# Substitutions in an antibody Fv against a NIPSNAP domain protein

The binder, an antibody Fv, covers a surface of β-strands and neighbouring helices and loops on a NIPSNAP domain-containing protein from Actinomycetes.

Target sequence: MTAYELRIYEAATGKMALLKDALRELAAPLMAEYGMRIAGLWSTTDDRVLYWVVEHHGTGDPDANWHGFHEDPRWTKGLAERTKGDSFVAGTQSIPLAGVAGFPPW

Starting Fv: VH: QVQLVQSGPEVKKPGASVKVSCKASGYIFFLYFISWVRQAPGQGLEWLGWINPLIGKTNYAQKFQGRVTMTTDTSTSTASMELRSLRSDDTAVYYCARIKKDEKDAFPPEPSLWLDPWGQGTLVTVSS VL: DIQMTQSPVSLSASVGDRVTITCRASQSIKKYLNWYQQKPGRAPKLLIYYASKLQTGGPSRFSGRGSETEFSLTISSLQPEDFATYYCQQSYSYPWTFGQGTKLEIK

Modelled complex:
């Protein structure tokens, strides 16, 4: 029941370092409590766009996992304290992914 | 500096097809959906659908299903909409618009979506 | 389809007046409602998103409120450049639908 998604985030101007810090310090630990793991995270070489893969395990329902995460006050209050009303993100996309037989997930 | 610039006006006969193009600049094209909306003369606004340039997925209003095709070309940052089997009541100004969403949460909340910016519009006239 | 009904269809007001335009949805759309301004011969322009959030750089005299099925747009002190048609639009359910518009004429 493992599901994956590729997430593509454009950092808001001047906010990439803050976005990375929020992902490392706030999002990743809390995501683990909601059945999500960051399987990998890369930036483009010009450091403007993040490409990252989320693994959803347990029941593996991405919408339910994200909903629980998004409603958690530790996330909402923690993010609000960091951003102070100025989003770290400009544009986003995501693609659901499936594992390919014979290639282990990382 | 985000801009959407559309192709020029078209005059068509009933039964023909029309293709309207929309060239984007000033942002990372594949990160945002493009929507198409039309406005008949002296009338309100009508949504036709959207396209996700990243994967080519479309969502058409059922009224236009079967008559409309939306495509994108990421190498030229261009969205296109083709409307087939034209009728006189298809006479309208056709707009492309970028779909924006609320990014304040940085993760997938229930999305708040809106159209910003809009192209300048393309008049398509269908007359015998 | 979710029907969006605006009221009034048109109104005339003087510079400096406070005006309110309403928009009713045929079923709950939570707060997924946007407001657009369209001047004659121009493309629509976003004013308000998510019922109440003013577009960046938009004039502070515009405000939006409401939720579920009842929404309003208020202009606190009407300016000559506010002559336009105003449209509400829901993005809660497909197809996305617009109100029929409210034409605001400046006396």
């Amino acid at each position: 029941m493992t599901a994956y998604e590729l997430r593509i985030y454009e950092a808001a101007t001047g906010k990439m370092a803050l976005l990375k810090d929020a992902l490392r310090e706030l999002a990743a630990p809390l995501m683990a409590e909601y059945g999500m793991r960051i399987a990998g995270l890369w930036s483009t070489t010009d450091d403007r766009v993040l490409y990252w893969v989320v693994e959803h395990h347990g029941t593996g329902d991405p919408d339910a996992n994200w909903h629980g995460f998004h409603e958690d006050p530790r996330w909402t209050k923690g993010l609000a304290e960091r951003t102070k009303g100025d989003s770290f993100v400009a544009g986003t996309q995501s693609i659901p992914l499936a594992g390919v037989a014979g290639f282990p997930p990382w | 500096q985000v801009q959407l610039v559309q192709s020029g006006p078209e005059v068509k006969k009933p039964g023909a097809s029309v293709k309207v193009s929309c060239k984007a600049s000033g942002y990372i094209f594949f990160l945002y959906f493009i929507s198409w909306v039309r406005q008949a003369p002296g009338q309100g606004l009508e949504w036709l659908g959207w396209i996700n340039p990243l994967i080519g997925k479309t969502n058409y209003a059922q009224k236009f299903q079967g008559r409309v095709t939306m495509t994108t070309d990421t190498s030229t940052s261009t969205a296109s909409m083709e409307l087939r089997s034209l009728r006189s009541d298809d006479t309208a100004v056709y707009y492309c618009a970028r779909i924006k969403k609320d990014e304040k949460d940085a993760f997938p909340p229930e999305p708040s979506l809106w159209l910003d910016p809009w192209g300048q519009g393309t008049l398509v006239t269908v007359s015998s | 389809d979710i029907q969006m009904t605006q009221s009034p269809v048109s109104l005339s007001a003087s510079v400096g007046d406070r005006v309110t335009i309403t928009c009713r949805a045929s079923q709950s759309i939570k707060k997924y409602l946007n407001w657009y301004q369209q001047k004659p011969g121009r493309a629509p322009k976003l004013l308000i998103y998510y019922a109440s959030k003013l577009q960046t750089g938009g004039p502070s005299r515009f405000s939006g409120r409401g939720s579920e099925t009842e929404f309003s747009l208020t202009i606190s002190s009407l300016q000559p450049e506010d002559f336009a048609t105003y449209y509400c639009q829901q993005s809660y359910s497909y197809p996305w639908t617009f109100g029929q518009g409210t034409k605001l004429e400046i006396k």

The prefixes H: and L: denote the binder's heavy and light chains, and target residues have no prefix. Numbering is sequential along each chain. All structures and outcomes are computational predictions, not measurements.

## 1. H:Phe30 to Tyr

H:Phe30, in CDR-H1, rests against Ile8 and makes a backbone hydrogen bond to Gln93. With tyrosine here, the predicted association seems to hold. The backbone bond persists, and a hydrogen bond to Tyr51 replaces the Ile8 contact, apparently an even trade. The starting design is retained.

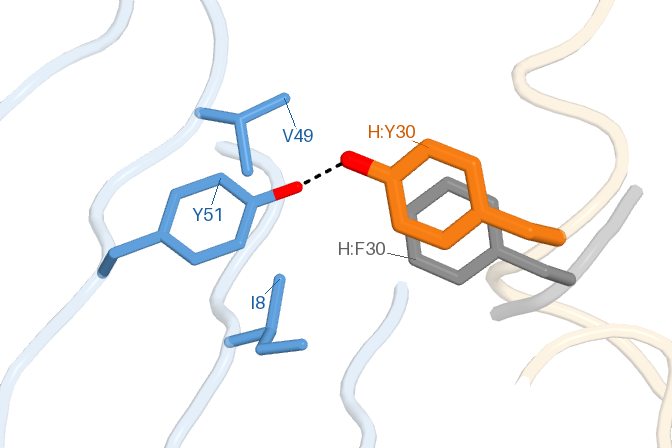
H:Phe30 to Tyr beside Ile8, Val49 and Tyr51, with the old side chain gray, the new one orange and target residues blue. Only one of the repeated predictions is pictured each time, with dashes for its possible hydrogen bonds; the text follows the consensus of the predictions, so the two can differ.

## 2. H:Asn52 to Arg

H:Asn52, in CDR-H2, hydrogen-bonds to Gln93. Relative to the best design so far, arginine makes the modelled interaction far weaker and is dropped. No reliable pose emerges, so a poor fit of the long, charged side chain is only a conjecture.

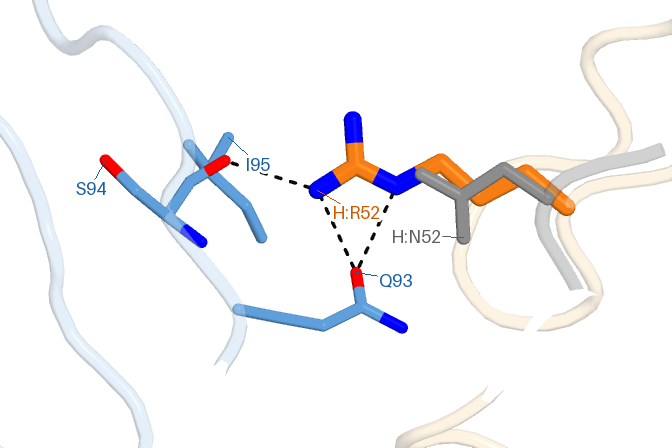
H:Asn52 to Arg, with Gln93, Ser94 and Ile95.

## 3. H:Ala106 to Trp

H:Ala106, in CDR-H3, only grazes Tyr9. When tryptophan replaces it, predicted affinity rises, and the substitution is kept. The indole lies among Tyr9, Leu19, Ala22, Leu23, Trp75, Leu79 and Val89, while the backbone bonds to Arg7 and Tyr9. Filling this hydrophobic pocket probably outweighs H:Phe107 losing contact with Tyr9.

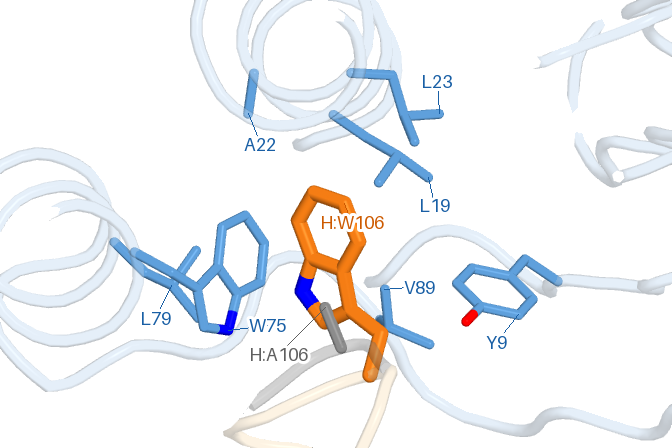
H:Ala106 to Trp, with Tyr9, Leu19, Leu23, Trp75, Leu79 and Val89.

## 4. H:Ile28 to Arg, H:Trp106 to Leu

H:Ile28, in CDR-H1, touches Glu10, and H:Trp106 fills the pocket. The pair seems to do little to predicted binding and is not kept. H:Arg28 forms a salt bridge with Glu10 but approaches the like-charged Arg48. H:Leu106 stays in the pocket but loses Ala22, Leu23 and the Arg7 bond. Gains and losses may cancel.

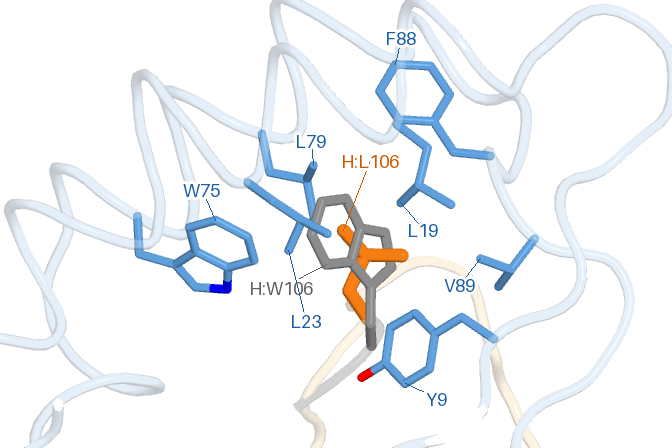
H:Trp106 to Leu, with Tyr9, Leu19, Trp75, Leu79 and Val89.

## 5. H:Pro111 to Arg

H:Pro111, in CDR-H3, has no stable contact with the target. The binding prediction for arginine is a loss, so proline stays. Arginine also makes no lasting contact, leaving the result unexplained, although proline may help shape the loop.

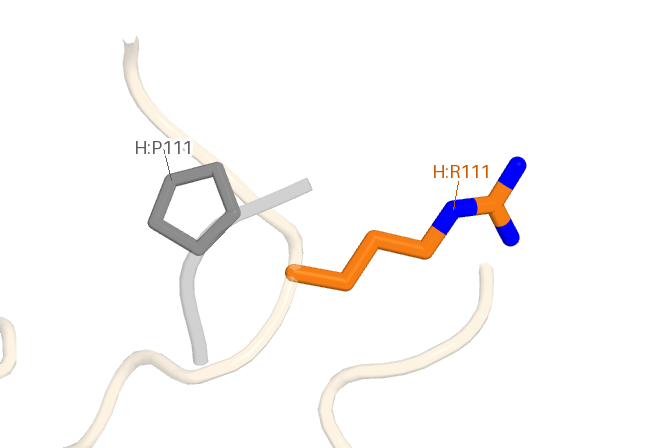
H:Pro111 to Arg, with the old binder overlaid on the new pose and no target residue near enough to draw.

## 6. H:Lys104 to Leu, H:Glu110 to His, H:Leu113 to Glu

Within CDR-H3, H:Lys104 brushes Leu79 and Ser87, while the other two residues lack steady contacts. After these substitutions, the binder is expected to gain affinity, and all three are carried forward. H:Leu104 lies against Gly85 and Ser87, H:His110 and H:Glu113 remain unengaged, and H:Trp106 loses its Arg7 bond. Leucine packing may contribute, but its effect is not isolated.

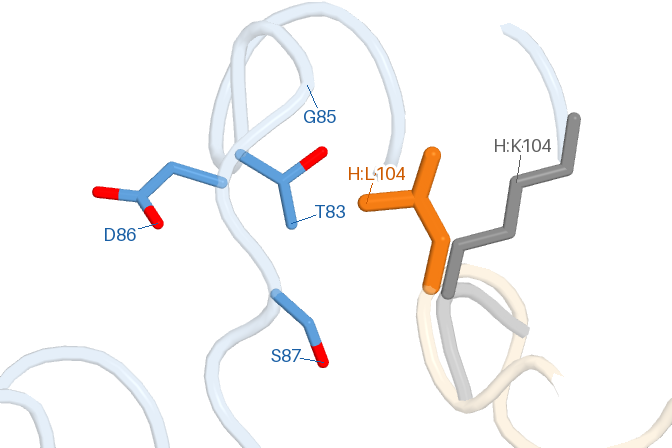
H:Lys104 to Leu, with Thr83, Gly85, Asp86 and Ser87.

## 7. H:Ile28 to Glu, H:Leu31 to Phe

H:Ile28 touches Glu10, and nearby H:Leu31 spans Ile8, Glu10 and Gly91 through Gln93. With both substitutions, the modelled association deteriorates sharply, and neither is kept. H:Glu28 pairs with Arg48 but sits beside the acidic Glu10. H:Phe31 reaches Tyr9 and Val49, while H:Phe30 loses Ile8 and H:Tyr32 stops packing against Gly91. Repulsion, crowding or both may be responsible.

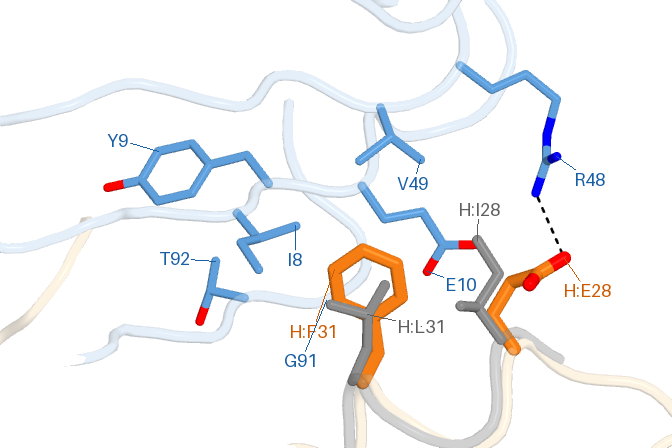
H:Ile28 to Glu and H:Leu31 to Phe, with Ile8, Glu10, Arg48 and Val49.

## 8. H:Phe107 to Trp, H:Ser112 to Pro

In CDR-H3, H:Phe107 now leans on Arg7, and H:Ser112 has no persistent contact. Together the substitutions make the predicted interaction stronger, and both are kept. The pose shifts: H:Trp107 meets Glu71 and Thr76, and H:Glu103 forms a salt bridge with Arg7. H:Leu104 now occupies the pocket, with H:Trp106 against Trp66, His67 and His70. The larger ring or a stiffer loop could favor this arrangement.

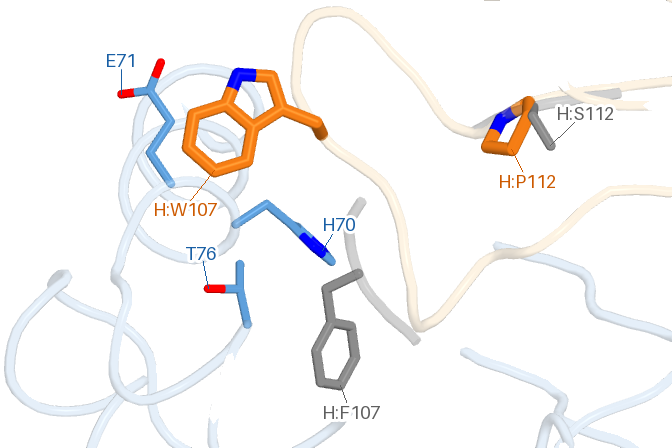
H:Phe107 to Trp and H:Ser112 to Pro, with His70, Glu71 and Thr76 and the old binder overlaid on the new pose.

## 9. H:Leu31 to Ile, H:Leu104 to Glu

H:Leu31 contacts Ile8, Glu10, Gly91 and Gln93 and bonds backbone to backbone with Thr92. H:Leu104 nestles against Tyr9, Trp75 and Val89. When both are replaced, computed affinity falls, so the leucines stay. In a shifted pose, H:Ile31 loses Ile8, Gln93 and the Thr92 bond, and H:Glu104 merely skims Leu79, Gly85 and Ser87. The cost of burying a charge is one plausible cause.

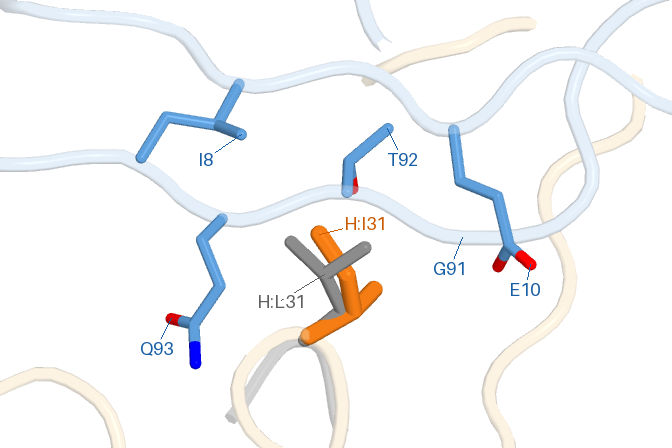
H:Leu31 to Ile, with Ile8, Glu10, Gly91, Thr92 and Gln93.

## 10. H:Trp106 to Ala

H:Trp106 covers Trp66, His67 and His70 and hydrogen-bonds to His70. The change to alanine seems to hurt predicted binding and is discarded. Alanine scarcely reaches His70, and H:Trp107 loses Glu71 and Thr76, suggesting that the indole both grips the helical surface and positions its neighbour.

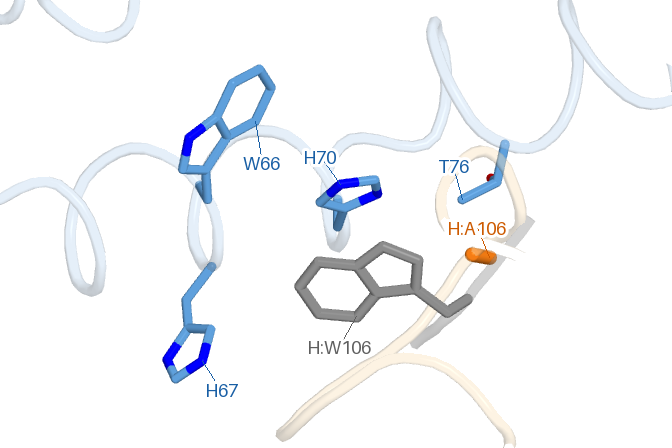
H:Trp106 to Ala, with Trp66, His67, His70 and Thr76.

## 11. H:Asn52 to Gln, H:Trp106 to His

H:Asn52 bonds to Gln93, and H:Trp106 holds Trp66, His67 and His70. The binding prediction for this pair is a large loss, and it is not kept. H:Gln52 preserves the bond, but H:His106 only grazes Thr76, and CDR-H1 loses some packing. Loss of the indole probably contributes, though glutamine may add a cost.

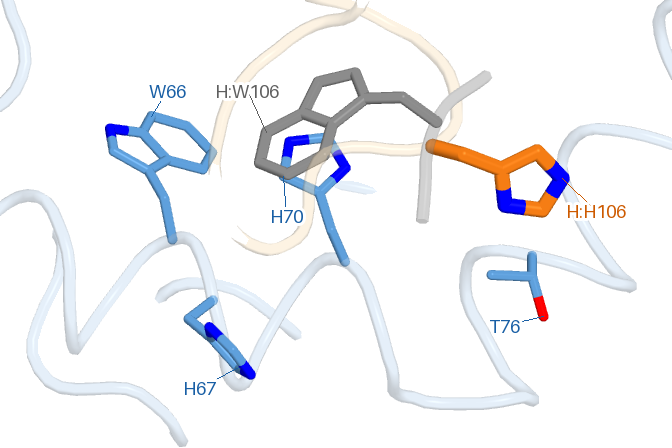
H:Trp106 to His, with Trp66, His67, His70 and Thr76.

## 12. H:Tyr32 to Gln

H:Tyr32, in CDR-H1, lies over Ala90 and Gly91 and hydrogen-bonds to Glu10 and the Gly91 backbone. After this substitution, the binder shows a large loss in predicted affinity, so tyrosine stays. Glutamine touches Gly91 and bonds to the Ala90 backbone but misses Glu10, and H:Leu31 loses its Thr92 bond. The rigid phenol probably anchors the loop across the strands.

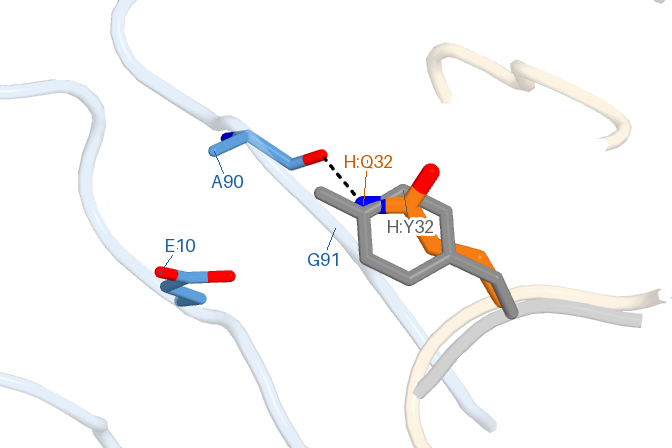
H:Tyr32 to Gln, with Glu10, Ala90 and Gly91.

## 13. H:Leu54 to Gln, H:Glu103 to Tyr

H:Leu54, in CDR-H2, rests on Gln93 and Ile95. H:Glu103 pairs with Arg7 and touches Tyr9 and Thr92. With these substitutions, the predicted association deteriorates severely, and both are dropped. The pose is too uncertain to assign contacts. Losing nonpolar packing, the salt bridge or both could explain the decline.

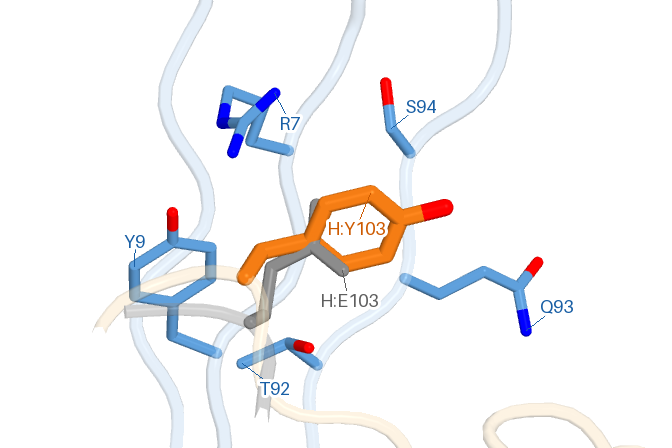
H:Glu103 to Tyr, with Arg7, Tyr9, Thr92, Gln93 and Ser94.

## 14. H:Leu104 to Ile

H:Leu104 contacts Tyr9, Trp75 and Val89, and its backbone bonds to Trp75. Relative to the best design so far, isoleucine makes the computed interaction weaker and is not kept. It touches Trp75, Leu79 and Val89 but loses Tyr9 and the hydrogen bond. Branching nearer the backbone probably suits the pocket less well.

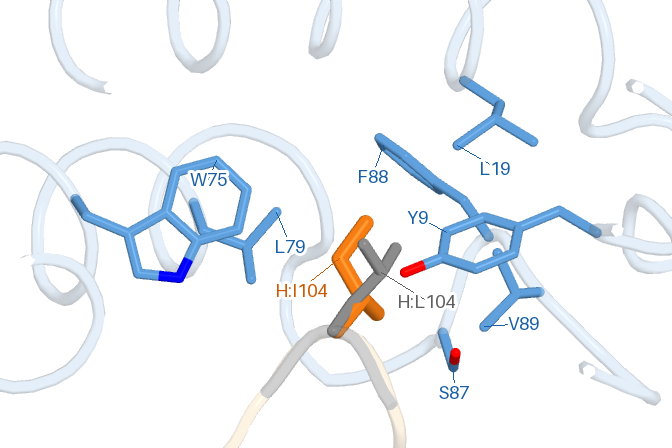
H:Leu104 to Ile, with Tyr9, Leu19, Trp75, Leu79 and Val89.

## 15. H:Tyr32 to Leu, H:Trp107 to Tyr, H:Pro108 to Lys

H:Tyr32 engages Glu10, Ala90 and Gly91. H:Trp107 touches Glu71 and Thr76, and H:Pro108 meets His67, His70 and Glu71. When all three are replaced, predicted affinity falls steeply, and none is carried forward. The pose shifts, leaving H:Leu32 just brushing Gln93, H:Tyr107 against Trp66, Phe69, His70 and Trp75, and H:Lys108 on His70. Step 12 makes the loss of H:Tyr32 a likely contributor.

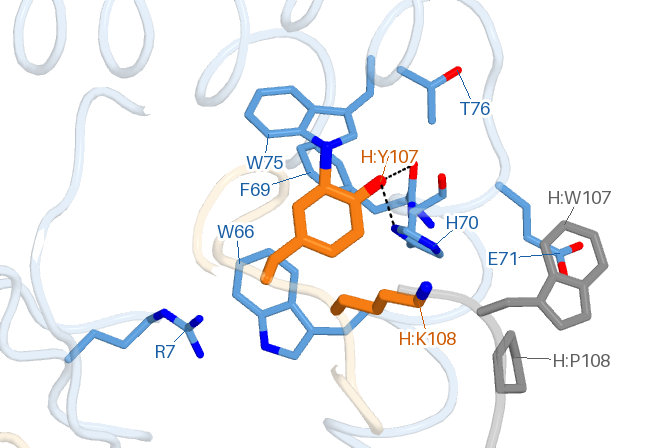
H:Trp107 to Tyr and H:Pro108 to Lys, with Trp66, His70, Glu71 and Trp75 and the old binder overlaid on the new pose.

## 16. H:Leu31 to Glu, H:Phe33 to Tyr

H:Leu31 touches Ile8, Glu10, Gly91 and Gln93 and bonds to the Thr92 backbone, while H:Phe33 hardly reaches Gln93. The pair seems to help predicted binding and is kept. H:Glu31 lies against Ile8 and Val49 and hydrogen-bonds to Tyr51 and, through its backbone, Gln93. H:Tyr33 settles on Gln93, H:Lys100 bonds to the Ala90 backbone, and H:Lys101 pairs backbones with Thr92. These contacts may outweigh packing lost elsewhere in CDR-H1, but neither substitution can be credited alone.

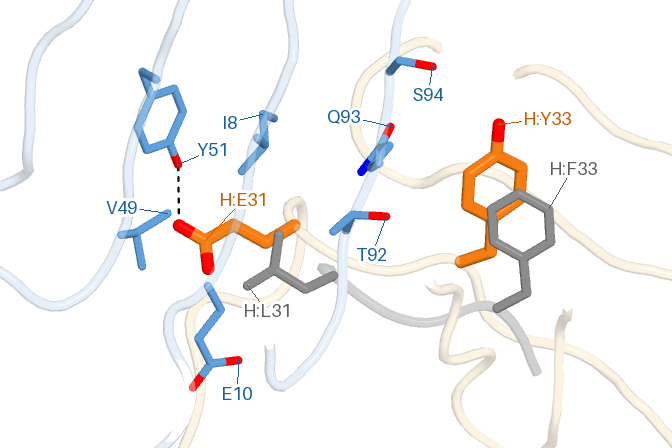
H:Leu31 to Glu and H:Phe33 to Tyr, with Ile8, Val49, Tyr51, Thr92 and Gln93.

## What the predictions favor

The best design overall combines steps 3, 6, 8 and 16. It has a confidently modelled interface and is predicted to bind far better than the start.

Final Fv: VH: QVQLVQSGPEVKKPGASVKVSCKASGYIFFEYYISWVRQAPGQGLEWLGWINPLIGKTNYAQKFQGRVTMTTDTSTSTASMELRSLRSDDTAVYYCARIKKDELDWWPPHPPEWLDPWGQGTLVTVSS VL: DIQMTQSPVSLSASVGDRVTITCRASQSIKKYLNWYQQKPGRAPKLLIYYASKLQTGGPSRFSGRGSETEFSLTISSLQPEDFATYYCQQSYSYPWTFGQGTKLEIK

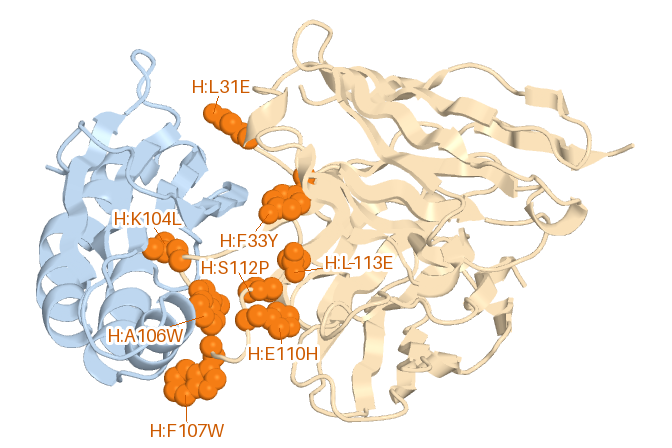
The final complex, with the target pale blue, the binder pale orange and side chains that differ from the start as orange spheres.

The heavy chain carries the modelled interface. Along the strands, the predictions favor hydrogen-bonding residues: H:Tyr32 at Glu10, H:Asn52 at Gln93, H:Glu103 at Thr92 and Ser94, and H:Glu31 together with H:Tyr33. Nonpolar H:Leu54 and H:Ile55 cover Ile95.

The pocket lined by Tyr9, Leu19, Trp75, Leu79 and Val89 favors a hydrophobic occupant, in the final pose H:Leu104 in preference to isoleucine. The adjacent helical surface favors the rings of H:Trp106, H:Trp107 and H:Pro108, with the most direct evidence for H:Trp106.

Single substitutions argue against glutamine at H:32, alanine at H:106, and arginine at H:52 or H:111. Acidic residues at H:28 or H:104, and phenylalanine or isoleucine at H:31, also look best avoided, although each appears only alongside another substitution.